Biochemist: A loop tryptophan stands out at this site, among other aromatic residues and several aspartates. The target is a sulfatase-modifying factor enzyme-like domain-containing protein.

Its sequence is: MAITMIEIPASQEIKSFRIGKYPVTQIQYQAVMGANPSYFQGNPQNPVENVSWNDAQAFCQKLSKATGKQYRLPTEAEWEYACRAGTTTEYYFGDDYRQLGDYAWYFDNSQGTTHPVGLKLPNAWGLYDMHGNVWEWCQNSCVRGGSWGISSNLCRSAIRDHDLYLRGFRDYDIGFRVAETIRPTLLAEEMWEAQMPEPYKDMILSEVIEYLDNLKTKDEKEKLLTAIFWSGFQTSLDHIEDYTDS

The starting 93-residue minibinder is: SKVKELLKLIKELPKTADEHREILSKVKGLSPKNQGFVTAKKLLHIARKQGNKEIAKKLQEILDDETFPDSVTKEDAKKFWDALVEGLKKAEQ

The predicted pose of the binder on its target:
């Protein structure tokens, strides 16, 4: 099950990255982790909840391993930047909390439960449920966005649950969405083809490693290692420390 | 204070034995401020399920106060815990 990602433009303070269009759904979580821990079951498109920070990290690690991409939790700064989508208002639609019900599932309209992702209006960058539905884990074990059980005030873009939770803590109103560090994979592929002699372009990783061992200059080795690093072989390089001597 | 109000609401809001156990289980081992915040959230959910709009409003006002979690001391968290344990004993009788 693919996770739909939105590319977020760089700012002065935040590098471009990708973030999930929605919170991770129960069907997506089950597909990656093999279980559905959620309290509010019935619709697989509901956000997963009842997951800890540790669970969310494990999901990102397993998804990264399976896809060759660098999935992670967003930082708080990244989360808020994506939520605002260029706005400085209390909500990404403006300051009028009476409009929140068009954009969010929260205390007044949720009927005490989570709802399928993407049923409310998105922000200007096409992200859904950044206000309400579930609180969302960030890298520092803080949560953002408010939830189905919280007032409009706690759903504001700037609001954070101020506490560092134990990393094993879980509750029925806390889920997460993923972020992705953009790898310059296209550039790495171009560098690979530009840097590799013709007989090596179609080599598999083991052949590349053998070729590396036979290169005579440090400069040639560094160029090839750089191309390998950017080509997406990182999932097979868990032992990269064996090749880097400090 | 919001801390005193929460303690009052812990004692005032009727809860089943299972609801007491869930709150105690969720807050066990958390920092004092997280114990206060999570207790208030759980009570709000319970109040909503009962249709108790007045208690739900008071709990939402506590949660809306951004200074509330930091105001909860270790002694306050112990009072919340003790009130929950006492309520559990009564609910089991």
């Amino acid at each position: 099950m693919a996770i739909t990602m939105i590319e977020i433009p760089a700012s002065q303070e935040i590098k471009s990255f990708r973030i999930g269009k929605y919170p991770v759904t129960q069907i997506q979580y089950q597909a990656v982790m093999g279980a559905n821990p959620s309290y509010f079951q019935g619709n697989p498109q509901n956000p997963v909840e009842n997951v800890s920070w540790n669970d969310a990290q494990a999901f990102c690690q397993k998804l990264s391993k399976a896809t060759g991409k660098q999935y992670r939790l967003p930082t708080e700064a990244e989360w808020e930047y994506a939520c605002r989508a260029g706005t400085t208002t209390e909500y990404y639609f403006g300051d009028d909390y009476r409009q929140l019900g068009d954009y969010a599932w929260y205390f007044d309209n949720s009927q005490g439960t989570t709802h399928p992702v993407g049923l409310k209006l998105p922000n200007a960058w096409g992200l859904y449920d950044m206000h309400g539905n579930v609180w969302e884990w960030c890298q520092n074990s803080c949560v953002r966005g408010g939830s189905w059980g919280i007032s409009s005030n706690l759903c504001r873009s700037a609001i954070r649950d101020h506490d560092l939770y134990l990393r094993g803590f879980r509750d029925y109103d806390i889920g997460f969405r993923v972020a992705e560090t953009i790898r310059p994979t296209l550039l790495a592929e171009e560098m690979w083809e530009a840097q590799m002699p013709e007989p090596y372009k179609d080599m598999i990783l083991s052949e590349v490693i053998e070729y590396l061992d036979n290169l005579k200059t440090k400069d040639e080795k560094e160029k090839l290692l750089t191309a390998i690093f950017w080509s997406g072989f990182q999932t097979s390089l868990d032992h990269i420390e064996d090749y880097t001597d400090s | 204070s919001k801390v005193k109000e929460l303690l009052k609401l812990i004692k005032e809001l009727p809860k089943t034995a299972d609801e007491h156990r869930e709150i105690l289980s969720k807050v066990k081992g958390l920092s004092p401020k997280n114990q206060g915040f999570v207790t208030a959230k759980k009570l709000l959910h319970i109040a909503r399920k009962q249709g108790n709009k007045e208690i739900a409003k008071k709990l939402q006002e506590i949660l809306d106060d951004e200074t509330f979690p930091d105001s909860v001391t270790k002694e306050d968290a112990k009072k919340f815990w003790d009130a929950l344990v006492e309520g559990l004993k009564k609910a089991e009788q």

How do they meet?

Structural biologist: Every structure and outcome here comes from computer prediction, not from an assay. The binder's third helix lies across the target's loops, with His45 against that tryptophan, target Trp148. Binder Leu30 and Val38 meet target Phe169, while binder Lys41 and Lys42 form salt bridges with target Asp173 and Asp171. Each step mutates the best design so far.

Biochemist: If binder Asn34 is changed to Gln, does the design lose grip?

Structural biologist: No, its predicted grip stays about the same. In helix 3, Asn34 hydrogen-bonds to the backbone of target Leu164. The longer Gln bonds to the backbone of target Asp163 instead and rests against Leu164 and Tyr165. One amide apparently substitutes for the other, and Asn stays.

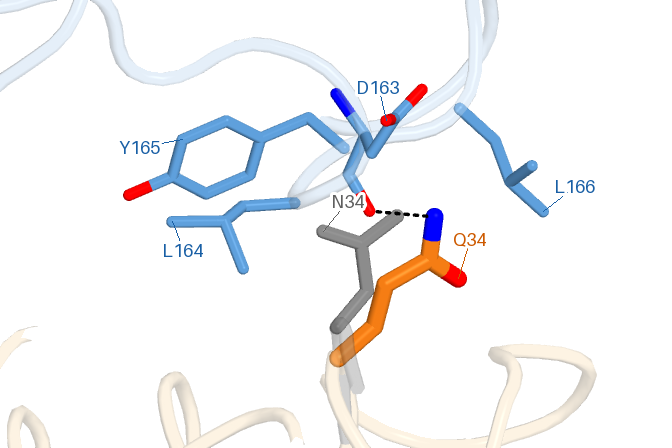
Binder Asn34 to Gln, with the old side chain gray, the new one orange, and target Asp163, Leu164, Tyr165 and Leu166 blue. These views use one predicted model apiece and draw its polar contacts as dashes; only those that persist from model to model count as bonds in the text.

Biochemist: Does combining Phe37 to Ile, Arg48 to Ala, Ala56 to Ser and Asp64 to Glu make the association less stable?

Structural biologist: Yes, it is predicted to be far less stable. Originally, binder Phe37 meets target Asp161, Arg48 hydrogen-bonds to the backbone of target Phe107, and Asp64 bonds to target Ser151, while Ala56 has no lasting contact. The variant cannot be placed reliably, and no single mutation can be blamed.

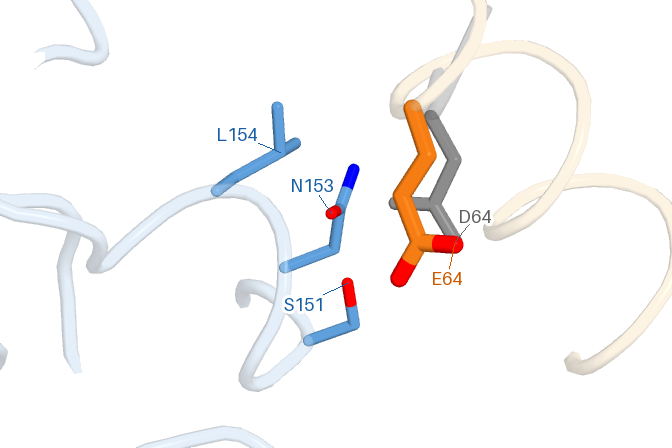
Binder Asp64 to Glu, overlaid on the earlier pose, near target Ser151, Asn153 and Leu154.

Biochemist: Is Gln60 to Leu worth pursuing for binding?

Structural biologist: Yes, it is predicted to bind far better. In helix 4, Gln60 lies against target Ser151. Leu keeps that contact and adds target Phe107, while binder Phe37 gains target Trp135. A nonpolar side chain probably covers the Phe107 ring better than an amide that prefers water. Leu60 is carried forward.

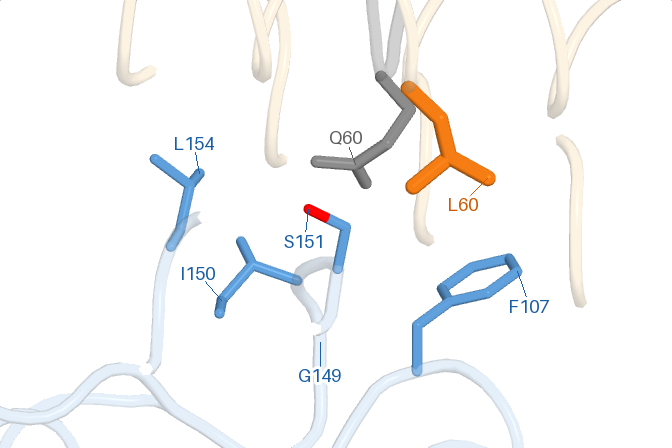
Binder Gln60 to Leu, with target Phe107, Ile150, Ser151 and Leu154.

Biochemist: Would Phe37 to Asn loosen the grip?

Structural biologist: Yes, the modelled grip is much looser. From helix 3, Phe37 now contacts target Trp135, Leu154, Asp161 and His162. With Asn, no dependable arrangement emerges, suggesting that a small polar group cannot fill the ring's space.

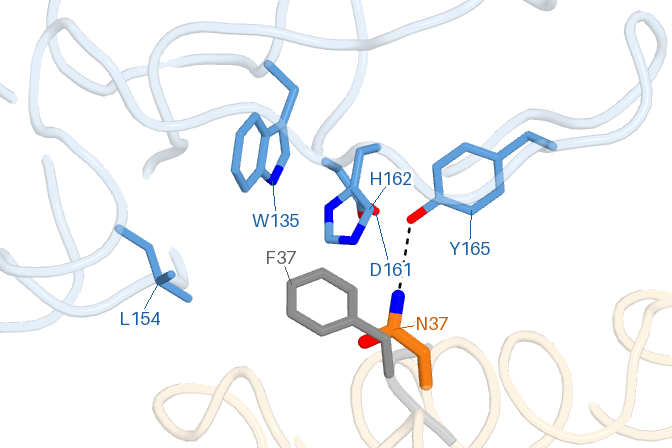
Binder Phe37 to Asn, with target Trp135, Leu154, Asp161 and His162.

Biochemist: Does Phe37 to His destabilize the association?

Structural biologist: Yes, computed stability falls sharply. His hydrogen-bonds to target Asp161 but gives up Trp135, Leu154 and His162. The new bond apparently cannot repay the loss of a larger, more hydrophobic ring, so Phe stays.

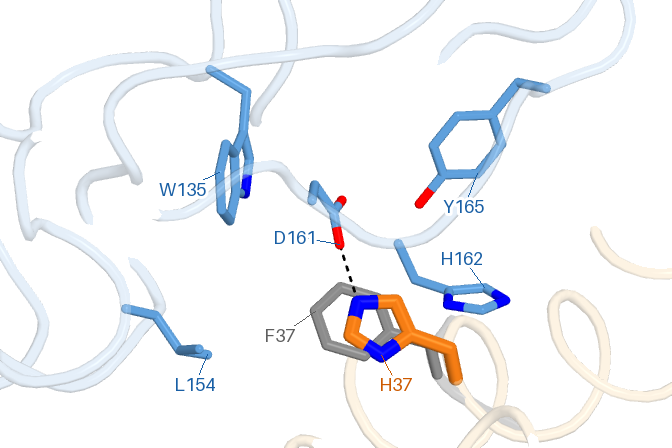
Binder Phe37 to His, with target Trp135, Leu154, Asp161 and His162.

Biochemist: Is a variant with Leu30 to Pro, Phe37 to Ile, Leu63 to Val and Asp64 to Ala worth pursuing?

Structural biologist: No, it is expected to bind far worse, and its placement is uncertain. The mutations disturb binder Leu30 against target Leu166 and Phe169, remove the Phe37 ring, and shorten Leu63 near target Leu154. Ala also cannot reproduce Asp64's hydrogen bond to target Ser151. Any of these could contribute.

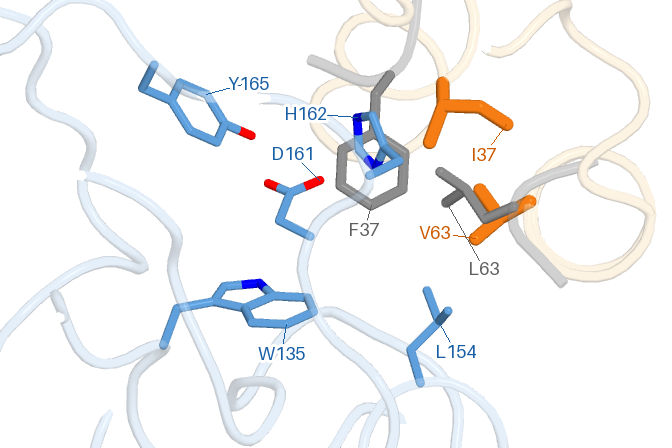
Binder Phe37 to Ile and Leu63 to Val, overlaid on the earlier pose, near target Trp135, Leu154, Asp161 and His162.

Biochemist: With Leu63 to Val alone, does the binder lose grip?

Structural biologist: Yes, its predicted grip loosens greatly. Leu63, in helix 4, only grazes target Leu154, and Val grazes Ile150 and Leu154. Elsewhere, binder Phe37 loses target Trp135 and binder Lys41 loses target Ile150. The direct contacts explain little, but Val branches close to the backbone and may unsettle the helix or its neighbours.

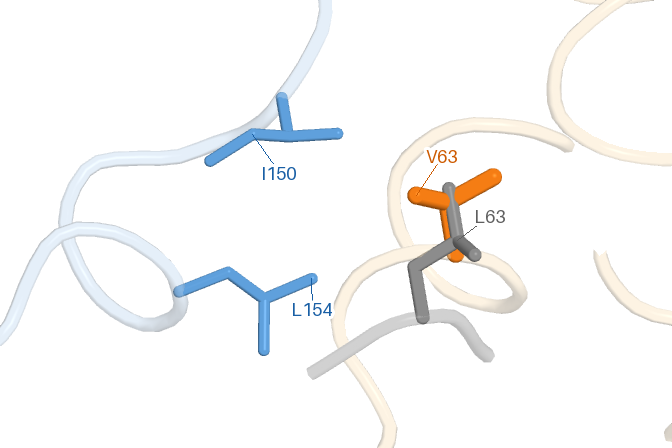
Binder Leu63 to Val, with target Ile150 and Leu154.

Biochemist: Does Leu30 to Ala make the complex less stable?

Structural biologist: Yes, much less stable in the prediction. Leu30 reaches from the loop before helix 3 to target Leu166 and Phe169, whereas Ala scarcely reaches Leu166. Binder Lys33 and Phe37 also lose contacts, so the leucine may anchor this end of the helix on a hydrophobic patch.

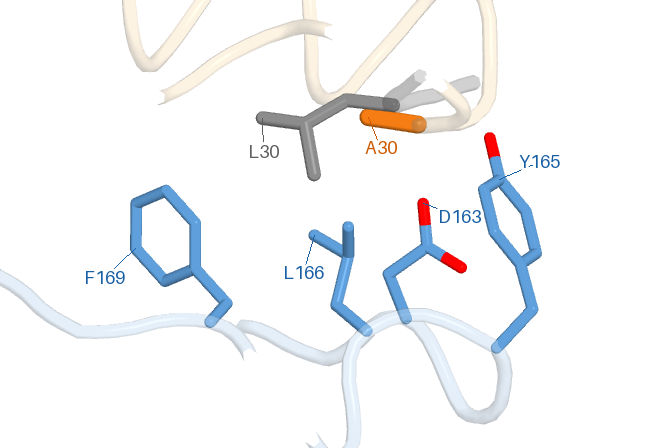
Binder Leu30 to Ala, with target Asp163, Tyr165, Leu166 and Phe169.

Biochemist: Is it worth combining Asn34 to Leu, His45 to Tyr, Leu63 to Val and Asp64 to Ser?

Structural biologist: No, computed binding is far worse, with no trustworthy pose. Leu lacks the amide that bonds to target Leu164, and the binder's partners for target Trp148 and Ser151 change too. Since Val63 is damaging alone, this step says little about the other mutations.

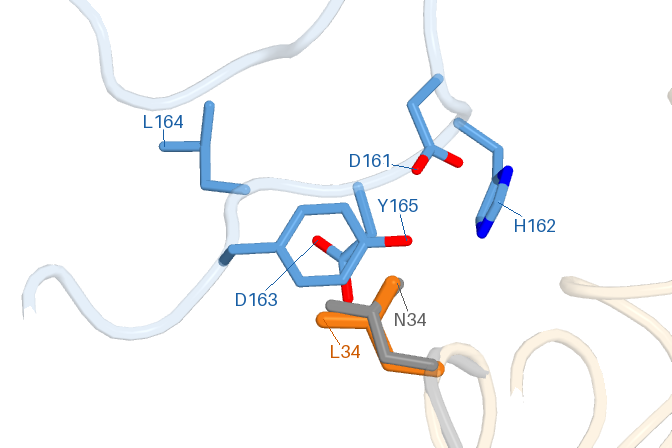
Binder Asn34 to Leu, overlaid on the earlier pose, near target Asp163, Leu164 and Tyr165.

Biochemist: Would Asn34 to Trp, Phe37 to Tyr, His45 to Asp and Asp64 to Tyr weaken the grip?

Structural biologist: Yes, the predicted grip is far weaker, and the binder finds no convincing position. Large rings replace the small hydrogen-bonding partners of target Leu164 and Ser151, binder residue 37 gains a hydroxyl, and a carboxylate replaces the ring beside target Trp148. Crowding and misplaced polarity are both plausible causes.

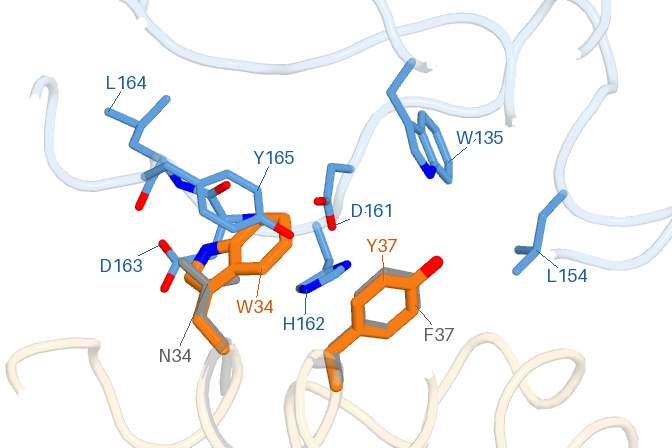
Binder Asn34 to Trp and Phe37 to Tyr, overlaid on the earlier pose, near target Trp135, Asp161, Leu164 and Tyr165.

Biochemist: Does Leu30 to Met reduce the association's stability?

Structural biologist: Yes, modelled stability drops, though less than with Ala. Met keeps target Phe169 but trades Leu166 for Tyr165. Binder Asn34 gains target Asp163, while binder Phe37 loses target Trp135. Hydrophobicity alone seems insufficient, and leucine's forked shape probably fits this patch better.

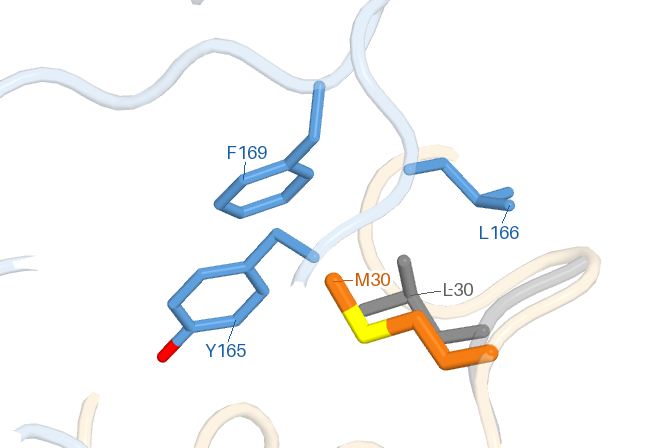
Binder Leu30 to Met, with target Tyr165, Leu166 and Phe169.

Biochemist: Is the combination of Glu22 to Met, Leu30 to His, Ser31 to Arg and Leu63 to Lys worth pursuing?

Structural biologist: No, it is predicted to bind far worse. In helix 2, Met22 loses the glutamate's hydrogen bond to target Tyr172. In the loop, Arg31 replaces a hydrogen bond to target Asp163 with a salt bridge, and His30 meets target Tyr165, Leu166 and Phe169. Lys63 brings charge near target Ile150 and Leu154. Putting polar groups on those hydrophobic surfaces may outweigh the new bridge.

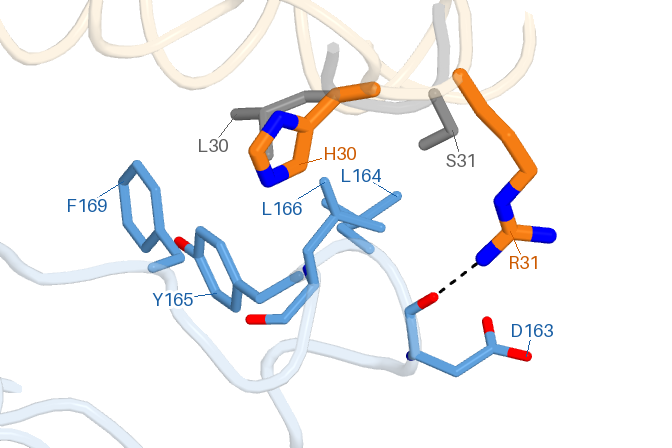
Binder Leu30 to His and Ser31 to Arg, with target Asp163, Tyr165, Leu166 and Phe169.

Biochemist: With Lys33 to Arg, Gly36 to Pro, Pro69 to Asp and Ser71 to Gly, does the grip slacken?

Structural biologist: Yes, the computed grip slackens greatly, leaving the pose unresolved. Beforehand, binder Lys33 touches target Asp163 and binder Pro69 touches target His162, while the other two make no consistent contact. Proline inside helix 3 could distort the main binding helix, but this step doesn't isolate it.

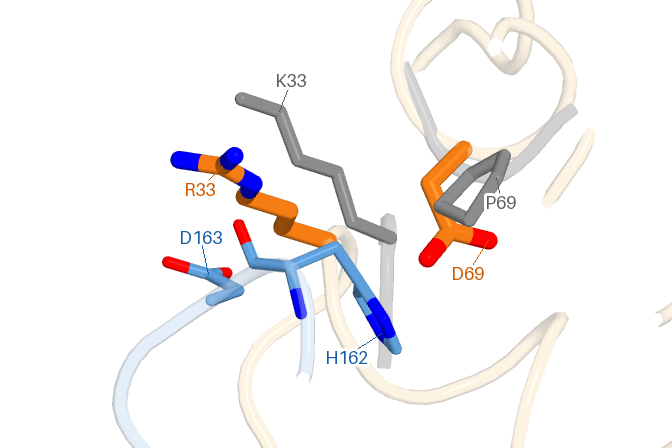
Binder Lys33 to Arg and Pro69 to Asp, overlaid on the earlier pose, near target His162 and Asp163.

Biochemist: Do Lys8 to Glu, Lys33 to Arg, His45 to Phe and Arg48 to Gln together make the association less stable?

Structural biologist: No, it is predicted to become more stable, and all four are carried forward. Phe45 keeps target Trp148 and adds target Phe40. Arg33 meets target Asp163 as Lys did, and Glu8, in helix 1, stays off the interface. Gln48 still lies against target Phe107, without arginine's backbone hydrogen bond or its contact with target Gly112. Binder Phe37 also loses target Trp135 and His162, and binder Asp64 loses a backbone bond to target Asn153. The aromatic cluster around Phe45 may outweigh these losses, but the credit belongs to the set.

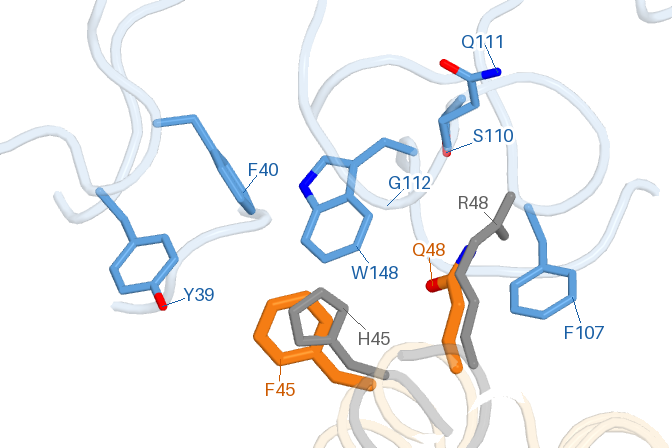
Binder Arg48 to Gln and His45 to Phe, with target Phe40, Phe107, Gly112 and Trp148.

Biochemist: Is Thr67 to Asn worth pursuing?

Structural biologist: Not for binding, which is essentially unchanged in the prediction. Neither side chain at this helix 5 position engages the target steadily, so the best design so far keeps Thr.

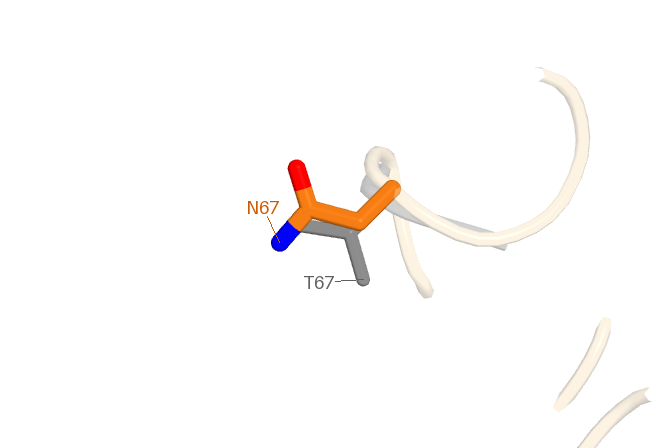
Binder Thr67 to Asn, with no target residue near enough to draw.

Biochemist: Would Leu63 to Ile cost the binder grip?

Structural biologist: Yes, its modelled grip loosens. Leu brushes target Leu154, and Ile brushes both Ile150 and Leu154, which doesn't explain the loss. Ile matches Leu in size but branches like Val, again suggesting that shape within helix 4 matters.

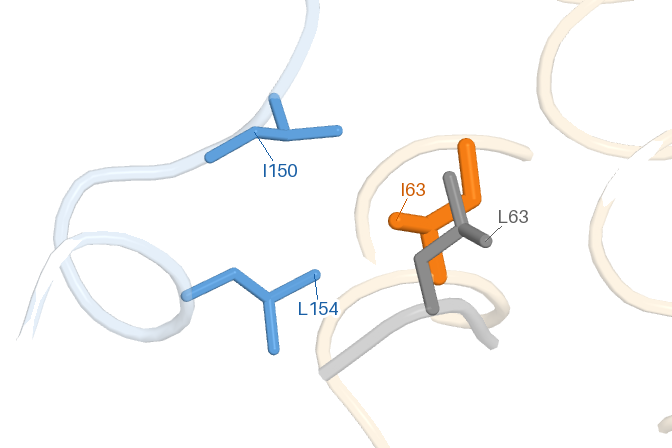
Binder Leu63 to Ile, with target Ile150 and Leu154.

Biochemist: Do Leu30 to Trp, Phe37 to Tyr, Phe45 to Leu and Glu66 to Asn destabilize the complex?

Structural biologist: Yes, predicted stability falls steeply, and no clear binding geometry remains. Trp may crowd target Leu166 and Phe169, and Tyr adds a hydroxyl where Phe37 now lightly touches target Leu154, Asp161 and Tyr165. Leu removes the ring beside target Phe40 and Trp148, and Asn cannot keep the salt bridge to target Arg156. Their effects can't be separated.

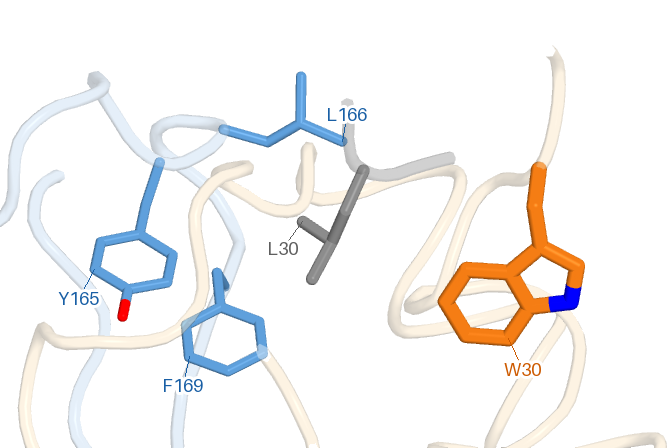
Binder Leu30 to Trp, overlaid on the earlier pose, near target Tyr165, Leu166 and Phe169.

Biochemist: Is a variant with Asn34 to Met, Phe45 to Ile, Leu63 to Phe and Glu66 to Arg worth pursuing?

Structural biologist: No, it is expected to bind far worse. Met34 keeps target Tyr165 but loses the bond to Leu164, Ile45 keeps target Trp148 but loses Phe40, and Phe63 settles against target Ile150. Arg66 reverses a loop charge and forfeits the salt bridge to target Arg156. Several losses probably add up.

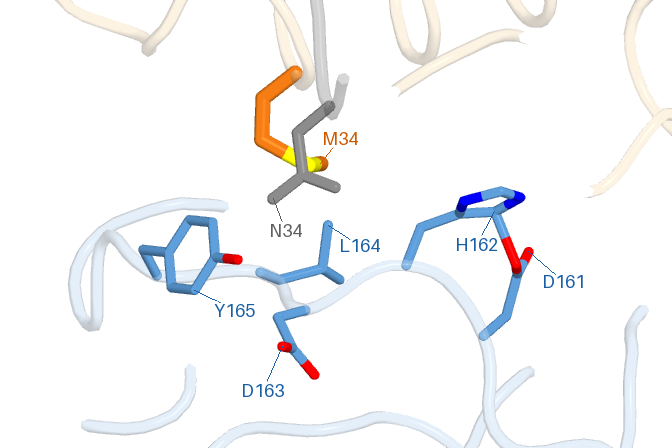
Binder Asn34 to Met, with target Asp163, Leu164 and Tyr165.

Biochemist: Which design is best overall?

Structural biologist: It combines Gln60 to Leu with Lys8 to Glu, Lys33 to Arg, His45 to Phe and Arg48 to Gln. It is predicted to bind far better than the start, with a confidently modelled interface.

Its sequence is: SKVKELLELIKELPKTADEHREILSKVKGLSPRNQGFVTAKKLLFIAQKQGNKEIAKKLLEILDDETFPDSVTKEDAKKFWDALVEGLKKAEQ

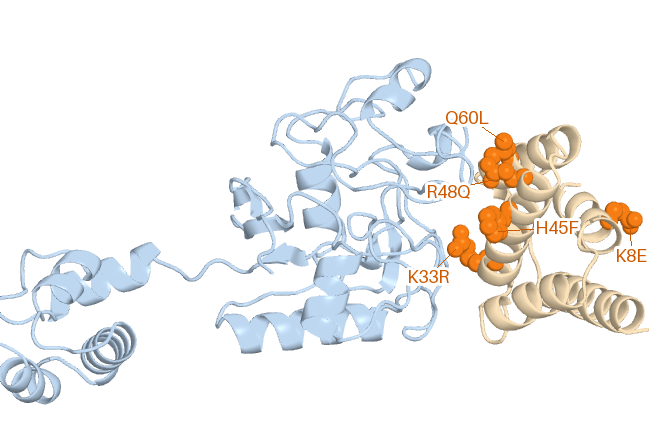
The final complex, with the target pale blue, the binder pale orange, and side chains that differ from the start as orange spheres.

Biochemist: What does this target want from a binder?

Structural biologist: The predictions favor well-fitted hydrophobic side chains against its loops. Single mutations support binder Leu60 against target Phe107, Leu30 against target Leu166 and Phe169, and Phe37 and Leu63 near target Leu154, although those two make only light contact. Binder Phe45 against target Phe40 and Trp148 is supported only as part of a set.

Around these, the favored design keeps binder Lys26, Lys41 and Lys42 facing target Asp171 and Asp173, and Glu66 facing target Arg156. Small polar binder residues, Asn34 and Asp64, hydrogen-bond to target Leu164 and Ser151, with Gln tolerated at 34.

On the binder, the predictions argue against smaller polar residues at 37, Ala or Met at 30, and Val or Ile at 63. More tentatively, they disfavor proline within helix 3 and charge reversal at 66.